# A nanobody against a tail protein, swap by swap

The target, a tail protein: MLMTNKIPKDQLIAVAESFAGVSRFADACYRYYYYHDQASRDYLLSSLAVEFAEYLTKIPTKHHQPIINTALIEISYPQKNLSRSTFCAKERACCMGISRRQYYNLHAGEAIDNIIGNITGIAKVVAGKVREQLGINLKLGY

The starting nanobody, numbered sequentially along its chain: QVQLQESGGGLVQAGGSLRLSCAASGSNVRHGPMGWYRQAPGKQREFVAISAGRNKFYAGSVKGRFTISRDNAKNTVYLQMNSLEPEDTAVYYCNVEAVRREYWGQGTQVTVSA

Here is the predicted structure of the unmutated complex.
Amino acid sequence: MLMTNKIPKDQLIAVAESFAGVSRFADACYRYYYYHDQASRDYLLSSLAVEFAEYLTKIPTKHHQPIINTALIEISYPQKNLSRSTFCAKERACCMGISRRQYYNLHAGEAIDNIIGNITGIAKVVAGKVREQLGINLKLGY
Amino acid sequence: QVQLQESGGGLVQAGGSLRLSCAASGSNVRHGPMGWYRQAPGKQREFVAISAGRNKFYAGSVKGRFTISRDNAKNTVYLQMNSLEPEDTAVYYCNVEAVRREYWGQGTQVTVSA
């Protein structure tokens, strides 16, 4: 029995924390990236300032949540051009509630890019672990 | 937009060690997730390790033997491979996620002799 190139959606919705043995944070990245799970989004909003603190160290604290929220909103939109970000600087600044000039002065674009890239990378690794576990379970007759 | 230069592969005896390096160039990858995959002859490419922020993940087959690390100032990721086994023989590929696009190096050969 061969798995398809795409795991059925309900199997991918399974909580990866318990199913594939990944952290709660990694599970939230996975469930938000692929399924826009609202509970996972809420968890990421509360955890990303700690998990990705290195991308925020030179940015005033009052902008941390706007940056995180903007990154999560952008993830929910399909990527149209693989060589650049889905949102432009004007769109990101508007989402943060600041001017485009302040967006550049804060280096907010680099922070948003790093947060999106790292969530995406974690989500893809977790998806691979889930797919591997599904293959093992099917082989063993679960 | 992103170029990856791998180095550090070679021939080593079982039980030996190697350190792979991958330097990334491009403004969008300064702090992006970086990782390693490998492909043995006749097999599918498999995940080895990834560094994403303060998070590190390993394939079960290499956990405890391999260590991923990075130097953000140089945009370089390293893979320290200890206690190498013949089953680790493969072409090792560097991977970077930038702006939700994957970039791959050309690969570096690691050969572990019995």
């Amino acid at each position: 029995m061969l798995m398809t190139n795409k795991i059925p959606k309900d199997q991918l919705i399974a909580v990866a924390e318990s199913f594939a043995g990944v952290s709660r944070f990694a599970d939230a990245c996975y469930r938000y990236y692929y399924y826009h799970d609202q509970a996972s989004r809420d968890y990421l909003l509360s955890s990303l300032a700690v998990e990705f603190a290195e991308y925020l160290t030179k940015i005033p604290t009052k902008h941390h949540q706007p940056i995180i929220n903007t990154a999560l909103i952008e993830i929910s939109y399909p990527q149209k051009n693989l060589s650049r970000s889905t949102f432009c600087a004007k769109e990101r600044a508007c989402c943060m509630g600041i001017s485009r000039r302040q967006y550049y002065n804060l280096h907010a674009g680099e922070a948003i890019d790093n947060i999106i890239g790292n969530i995406t990378g974690i989500a893809k690794v977790v998806a691979g672990k889930v797919r591997e576990q599904l293959g093992i379970n099917l082989k063993l007759g679960y | 937009q992103v170029q990856l230069q791998e180095s550090g592969g070679g021939l080593v005896q079982a039980g030996g060690s190697l350190r792979l390096s991958c330097a990334a160039s491009g403004s969008n990858v300064r702090h992006g997730p970086m990782g390693w995959y490998r492909q043995a002859p006749g097999k599918q490419r498999e995940f080895v390790a990834i560094s994403a922020g303060r998070n590190k993940f390993y394939a079960g087959s290499v956990k405890g033997r391999f260590t991923i690390s990075r130097d953000n100032a140089k945009n370089t990721v390293y893979l320290q491979m200890n206690s190498l086994e013949p089953e680790d023989t493969a072409v090792y590929y560097c991977n970077v996620e930038a702006v939700r696009r994957e970039y791959w190096g050309q690969g570096t050969q690691v050969t572990v002799s019995a």

All structures and changes in binding described here came from computation, not experiment.

## Round 1

The nanobody received threonine in place of Ser51 (CDR2), which grazed target Asn118, and histidine in place of Arg100 (CDR3), which hydrogen-bonded to target Tyr77, Gln79 and Thr86. Predicted affinity held level, and the starting design remained the running best. His100 only leaned on Thr86, but new contacts by binder Glu97 and Val99 may have compensated.

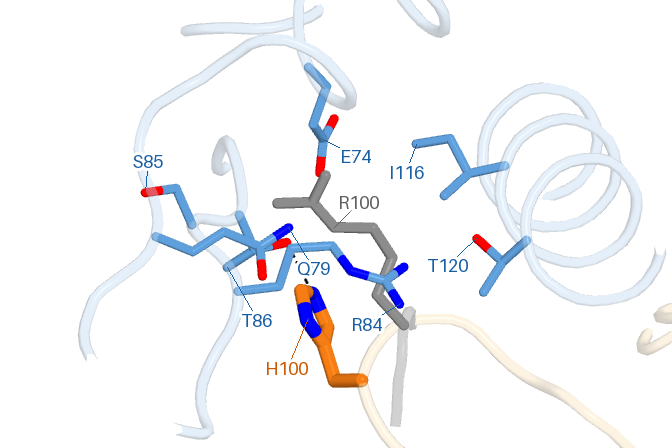
Histidine in place of Arg100 near target Gln79 and Thr86, with the old side chain gray, the new orange and target residues blue. Only one of the repeated predictions is pictured each time, with dashes for its possible hydrogen bonds; the text goes by what most predictions agree on, which may be fewer bonds.

## Round 2

Asparagine went in place of Gly32 (CDR1), tyrosine in place of Gly53 and lysine in place of Arg54 (both CDR2). Both glycines lay by target Asn118, Gly53 hydrogen-bonding to it, while Arg54 formed a salt bridge with target Glu51. Predicted affinity fell sharply, and the variant could not be placed reliably. Side chains may have crowded the glycine sites, though no single swap could be blamed.

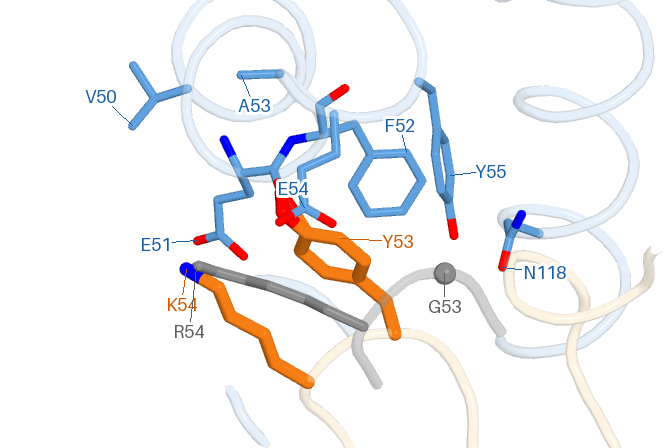
Tyrosine in place of Gly53 and lysine in place of Arg54, near target Glu51 and Asn118.

## Round 3

This round put tyrosine in place of Ser27 (CDR1), phenylalanine in place of Asn55 (CDR2) and glycine in place of Val99 (CDR3). Ser27 had no lasting contact, Asn55 met target Phe25 and Glu51, and Val99 touched target Gln79, Arg84 and Ser85.

The modelled interaction got stronger, making this the running best. The nanobody shifted: Gly99 formed a backbone-to-backbone hydrogen bond with target Asp113, Phe55 lay against Phe25, Tyr27 brushed target Asn114, and binder Arg30 paired with target Glu54. Aromatic contact and a closer CDR3 backbone may both have helped.

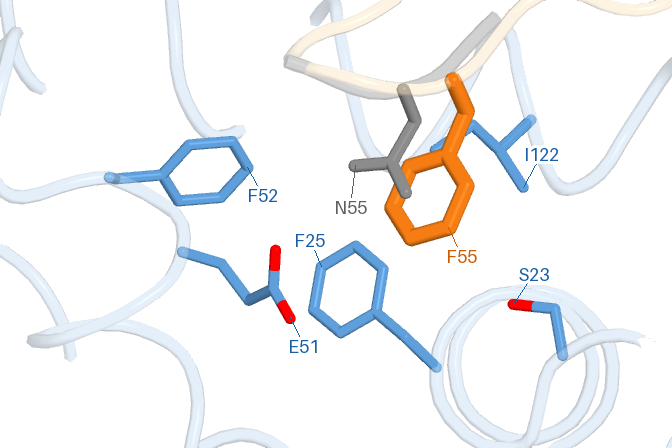
Phenylalanine in place of Asn55, near target Phe25 and Glu51.

## Round 4

Next came alanine in place of Pro33 (CDR1), which rested on target Gly117 and Asn118, and arginine in place of Ile50 (CDR2), which covered target Gly121 and Val125. Predicted affinity rose, and both swaps joined the running best.

Ala33 kept the Asn118 contact, and Arg50 covered the same patch as isoleucine. Binder Tyr27 gained a hydrogen bond to target Asn114, and binder Glu97 pressed against target Lys124, so the pair may have let the loops settle better.

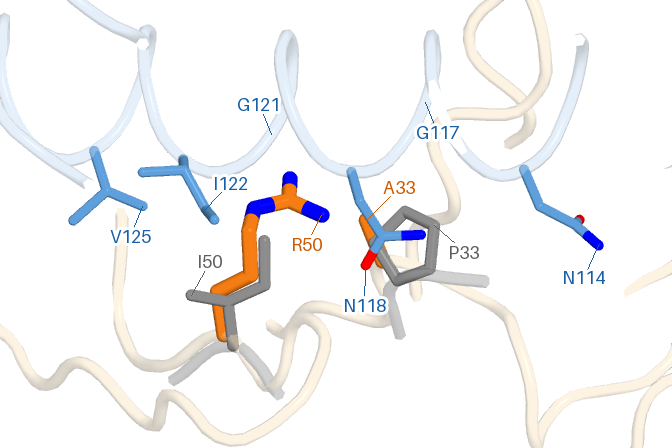
Arginine in place of Ile50 and alanine in place of Pro33, near target Asn118, Gly121 and Val125.

## Round 5

Serine in place of Tyr27 was paired with lysine in place of Arg100. Tyr27 had bonded to target Asn114, and Arg100 to the backbone of target Glu74 and Tyr77. The modelled interaction was essentially unchanged, and the running best stood. Ser27 lost contact and binder Arg30 lost its salt bridge, but Lys100 kept both backbone bonds and added one to target Ser85. Either long, positive side chain apparently suited these carbonyls.

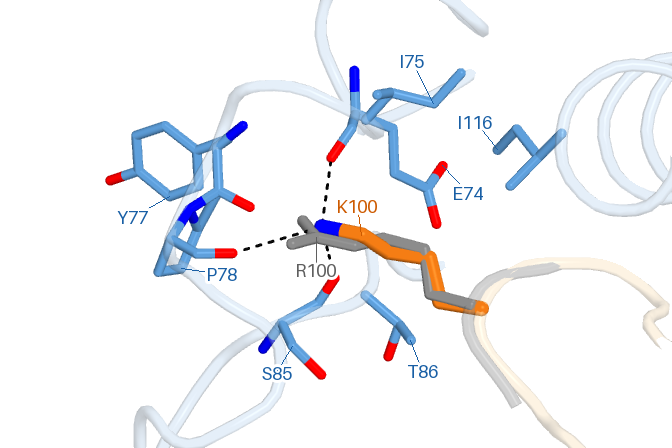
Lysine in place of Arg100, near target Glu74, Tyr77 and Ser85.

## Round 6

The swaps were serine in place of Ala33, tyrosine in place of Phe55 and arginine in place of Gly99. The old residues met target Asn118, Phe25 with Glu51, and Asp113, respectively. Predicted affinity fell. Although the new tyrosine hydrogen-bonded to Glu51, Arg99 traded the Asp113 backbone bond for one to target Ser85, and binder Tyr27 and Arg30 lost their polar links. A bulky residue 99 may have displaced the loops.

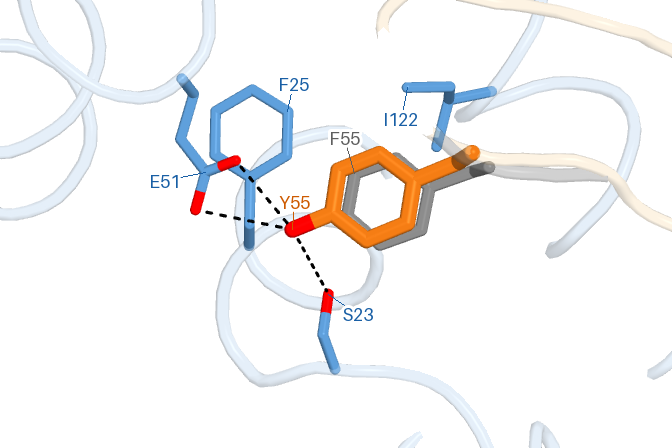
Tyrosine in place of Phe55, near target Ser23, Phe25 and Glu51.

## Round 7

CDR2 took histidine in place of Arg54, the salt-bridge partner of target Glu51, and histidine in place of Phe55, which lay against target Phe25 and Glu51. Predicted affinity hardly moved, so neither was kept. His54 scarcely reached Glu51, while His55 hydrogen-bonded to it and still met Phe25. The salt bridge thus seemed replaceable.

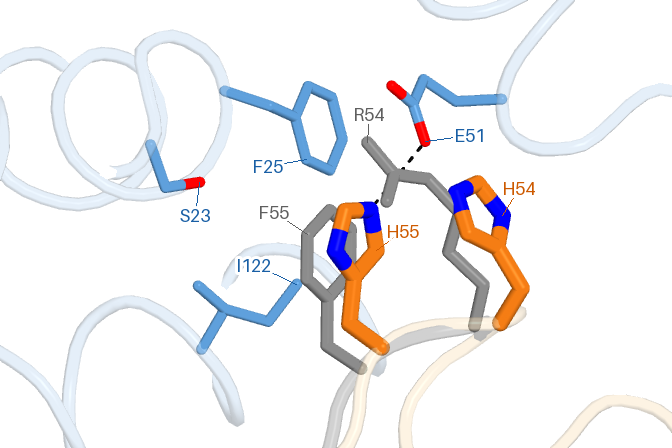
Histidines in place of Arg54 and Phe55, near target Phe25 and Glu51.

## Round 8

Lysine was tried in place of Arg30 (CDR1), aspartate in place of Phe55 and arginine in place of Gly99. These sites had engaged target Glu54, Phe25 with Glu51, and Asp113, respectively. The modelled interaction weakened.

Arg99 formed a salt bridge with Asp113, but the backbone bond disappeared and Lys30 only skimmed Glu54. Asp55 set a negative charge beside Glu51, whose bridge to binder Arg54 broke. Repulsion probably contributed.

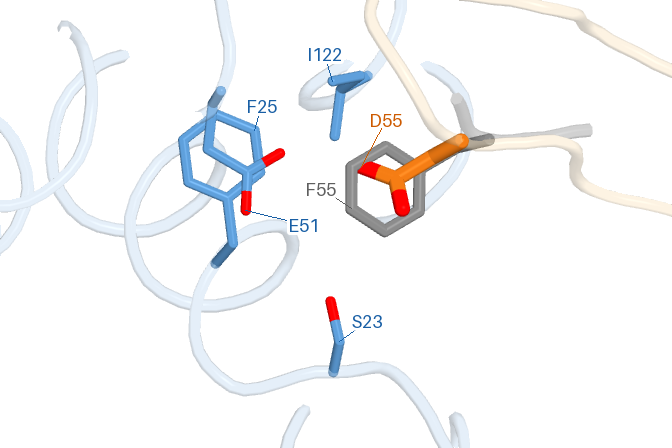
Aspartate in place of Phe55, near target Phe25 and Glu51.

## Round 9

The same sites received tyrosine in place of Arg30, asparagine in place of Phe55 and proline in place of Gly99, again altering the contacts with target Glu54, Phe25 and Asp113. Predicted affinity dropped. Tyr30 made little contact, while Asn55 regained its hydrogen bond to target Glu51. Pro99 nestled against target Thr86, Asp113 and Ile116, but proline has no amide hydrogen to donate, and the missing backbone bond may have mattered.

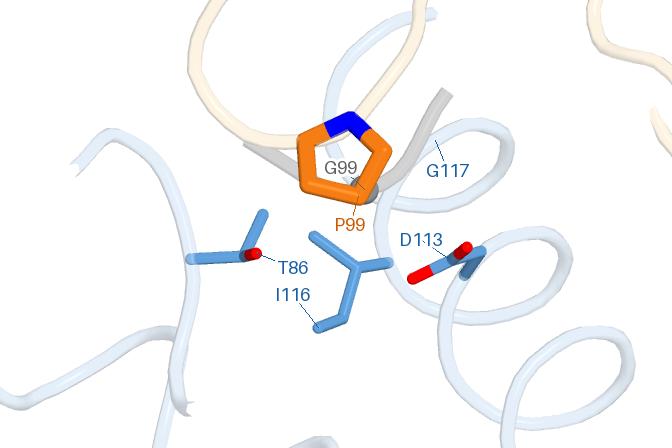
Proline in place of Gly99, near target Thr86, Asp113 and Ile116.

## Round 10

This variant carried tyrosine in place of Gly32, leucine in place of Arg50 and tyrosine in place of Arg100. Gly32 had grazed target Asn118, Arg50 had covered target Gly121 and Val125, and Arg100 had bonded to target Glu74 and Tyr77.

The modelled interaction got weaker. Tyr32 reached target Asn114 and Leu50 added target Ile122, but Tyr100 lost the Tyr77 bond and binder Tyr27 its Asn114 bond. The added nonpolar contact apparently did not repay those losses.

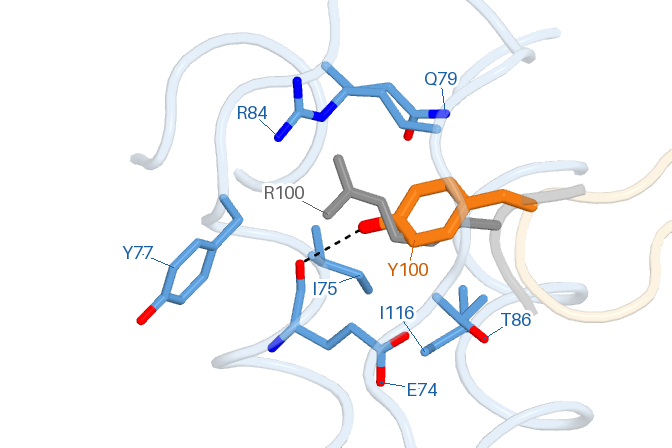
Tyrosine in place of Arg100, near target Glu74, Tyr77 and Thr86.

## Round 11

Serine went in place of Gly53, whose backbone bonded to target Asn118, and leucine in place of Phe57 (CDR2), which spanned target Ala26, Ile122 and Val125. Predicted affinity stayed about level, leaving the running best unchanged. Ser53 kept its backbone bond and added a hydrogen bond to target Glu51, perhaps offsetting the smaller Leu57, which reached only Val125.

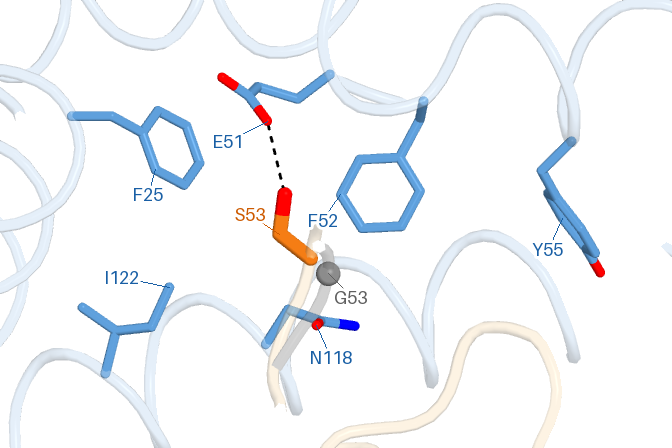
Serine in place of Gly53, near target Glu51 and Asn118.

## Round 12

The nanobody took glycine in place of Phe57, glutamate in place of Tyr58 (CDR2) and glutamate in place of Gly99. Phe57 had covered the patch around target Ile122, while the backbones of Tyr58 and Gly99 had bonded to target Lys129 and Asp113. The modelled interaction became far weaker, with no trustworthy binding arrangement. Stripping the hydrophobic cover and bringing an acid toward Asp113 were plausible but unconfirmed causes.

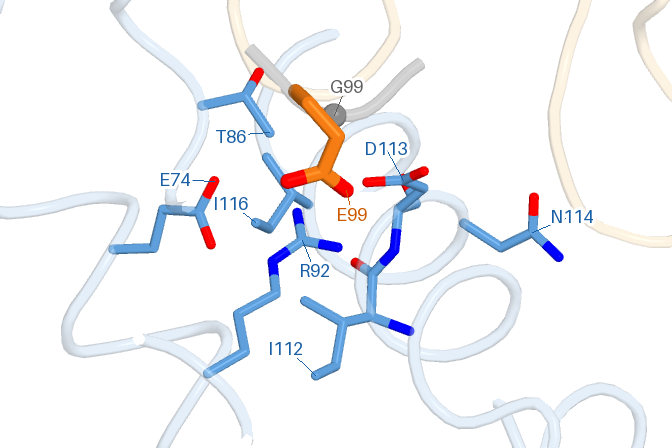
Glutamate in place of Gly99, overlaid on the earlier design's pose near target Asp113 and Ile116.

## Round 13

Phenylalanine was put in place of His31 (CDR1), glutamine in place of Glu97 and glycine in place of Arg101 (both CDR3). His31 lay against target Glu54, Tyr55 and Asn114, Glu97 bridged to target Lys124, and Arg101 brushed target Ser85 and Thr86.

Predicted affinity was little changed, and the running best stood. Phe31 reproduced the histidine's contacts, Gly101 made none, and Gln97 hydrogen-bonded to Lys124, suggesting that a neutral partner could serve that lysine.

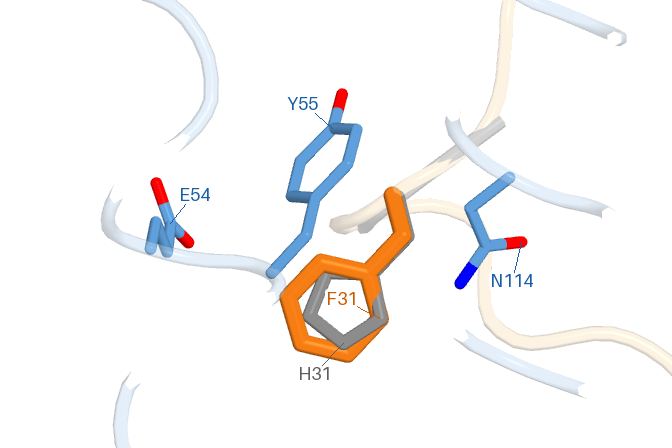
Phenylalanine in place of His31, near target Glu54, Tyr55 and Asn114.

## Round 14

This round combined lysine in place of Arg50, glycine in place of Ala52 (CDR2) and leucine in place of Arg101. Arg50 and Ala52 had covered target Gly121, Ile122 and Val125, while Arg101 was peripheral. Predicted affinity fell steeply.

Lys50 kept the same partners and Leu101 found target Ser83 and Arg84, but Gly52 nearly lost Ile122. The missing methyl group may have left a gap, though the contacts did not explain so large a fall.

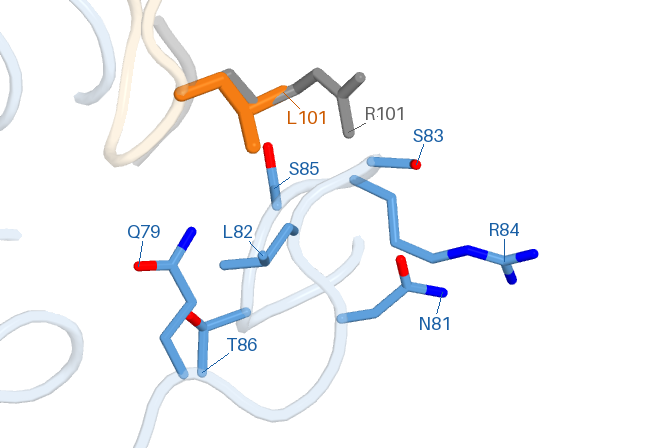
Leucine in place of Arg101, near target Ser83 and Arg84.

## Round 15

Serine in place of Tyr27 and lysine in place of Arg100 returned, now with phenylalanine in place of Ala98 (CDR3). Tyr27 had bonded to target Asn114 and Arg100 to target Glu74 and Tyr77, while Ala98 only skimmed target Asp113 and Gly117. The modelled interaction strengthened, and all three entered the running best.

Because the other two swaps had been neutral in round 5, the gain pointed to Phe98, whose ring probably filled spare room over Asp113 and Asn114. The backbone of binder Gly32 now bonded to Asn114, and framework Arg70 took over from Arg30 as the partner of target Glu54.

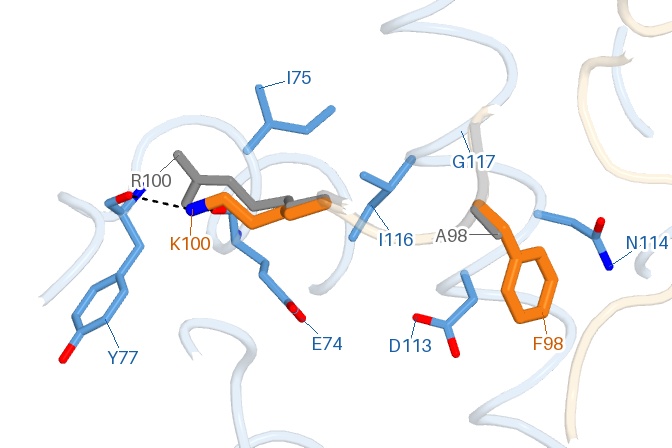
Lysine in place of Arg100 and phenylalanine in place of Ala98, near target Glu74, Tyr77, Asp113 and Asn114.

## Round 16

Glycine was tried in place of Asn28 (CDR1), which grazed target Glu110, and threonine in place of Glu97, the partner of target Lys124. Predicted affinity declined. Gly28 remained marginal, and Thr97 bonded to the backbone of target Gly117 but was probably too short for Lys124. Binder Arg70 also lost its salt bridge.

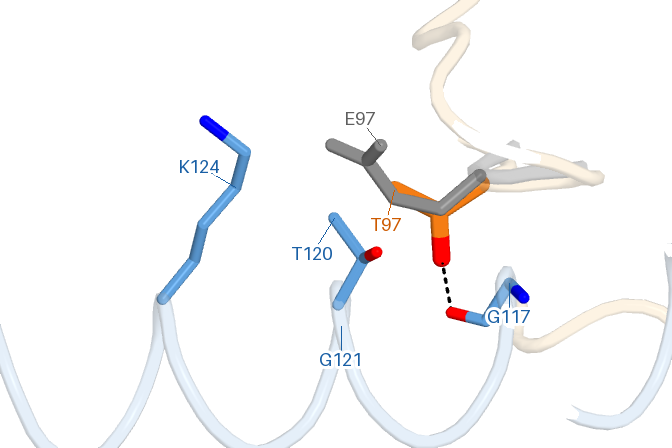
Threonine in place of Glu97, near target Gly117, Thr120 and Lys124.

## Round 17

The swaps were lysine in place of Arg50, methionine in place of Arg54 and serine in place of Glu97. Arg50 had covered target Gly121 and Val125, and the others had bridged to target Glu51 and Lys124. The modelled interaction got much weaker. Both bridges vanished, Lys50 retained only Val125, and Ser97 touched only target Gly117. The losses probably added up; notably, both variants with Lys50 fared very poorly.

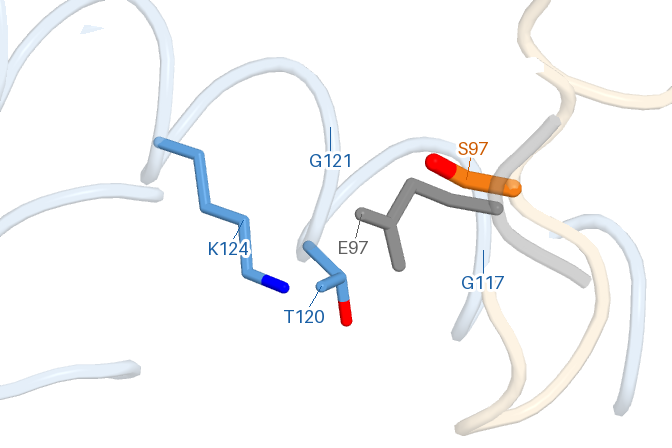
Serine in place of Glu97, near target Gly117 and Lys124.

## Round 18

Isoleucine went in place of Arg50, leucine in place of Glu97 and alanine in place of Phe98. These sites had engaged target Gly121 with Val125, Lys124, and Asp113 with Asn114, respectively. Predicted affinity fell. Ile50 kept its partners, but Leu97 offered Lys124 no polar group and Ala98 left Asp113 and Asn114 largely uncovered. Both changes likely contributed.

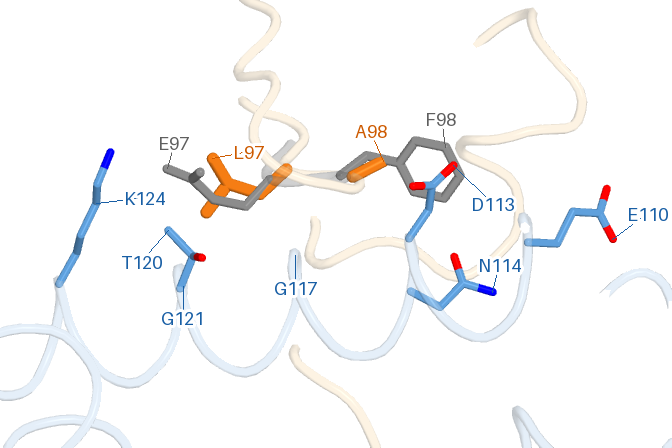
Leucine in place of Glu97 and alanine in place of Phe98, near target Asp113, Asn114 and Lys124.

## The resulting design

The best design overall came from round 15, with a confidently modelled interface and far higher predicted affinity than the start. It carried Ala33, Arg50, Phe55, Phe98, Gly99 and Lys100.

Its sequence: QVQLQESGGGLVQAGGSLRLSCAASGSNVRHGAMGWYRQAPGKQREFVARSAGRFKFYAGSVKGRFTISRDNAKNTVYLQMNSLEPEDTAVYYCNVEFGKREYWGQGTQVTVSA

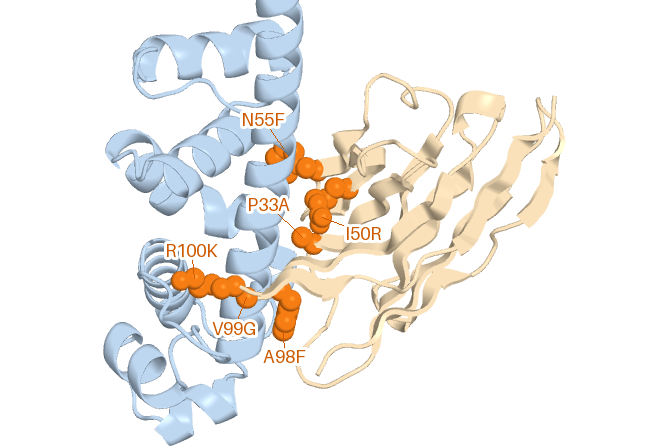
The final complex, with the target pale blue, the nanobody pale orange and the side chains changed from the start as orange spheres.

## What the predictions favor

The predictions favored a binder lying closely along the target helix from Asp113 to Lys129. At one end, this meant phenylalanine at binder position 98, the best-isolated gain, and glycine at 99 for a backbone bond to target Asp113. Small residues at binder positions 32, 33, 52 and 53 fitted around target Asn114 and Asn118, while binder Phe47, Arg50 and Phe57 covered target Val125 and its neighbors.

Target Lys124 appeared to want glutamate or glutamine at binder position 97. Phenylalanine or histidine at 55 suited target Phe25, and lysine or arginine at 100 suited the backbone of target Glu74 and Tyr77. Binder Arg54 and Arg70 complemented target Glu51 and Glu54.

The predictions disfavored acids beside target Glu51 or Asp113 and, in the binder, bulk at 32, 53 or 99, glycine at 52 or 57, replacing Arg50, and short or nonpolar residues at 97. These cautions came from combined swaps and remain inferences.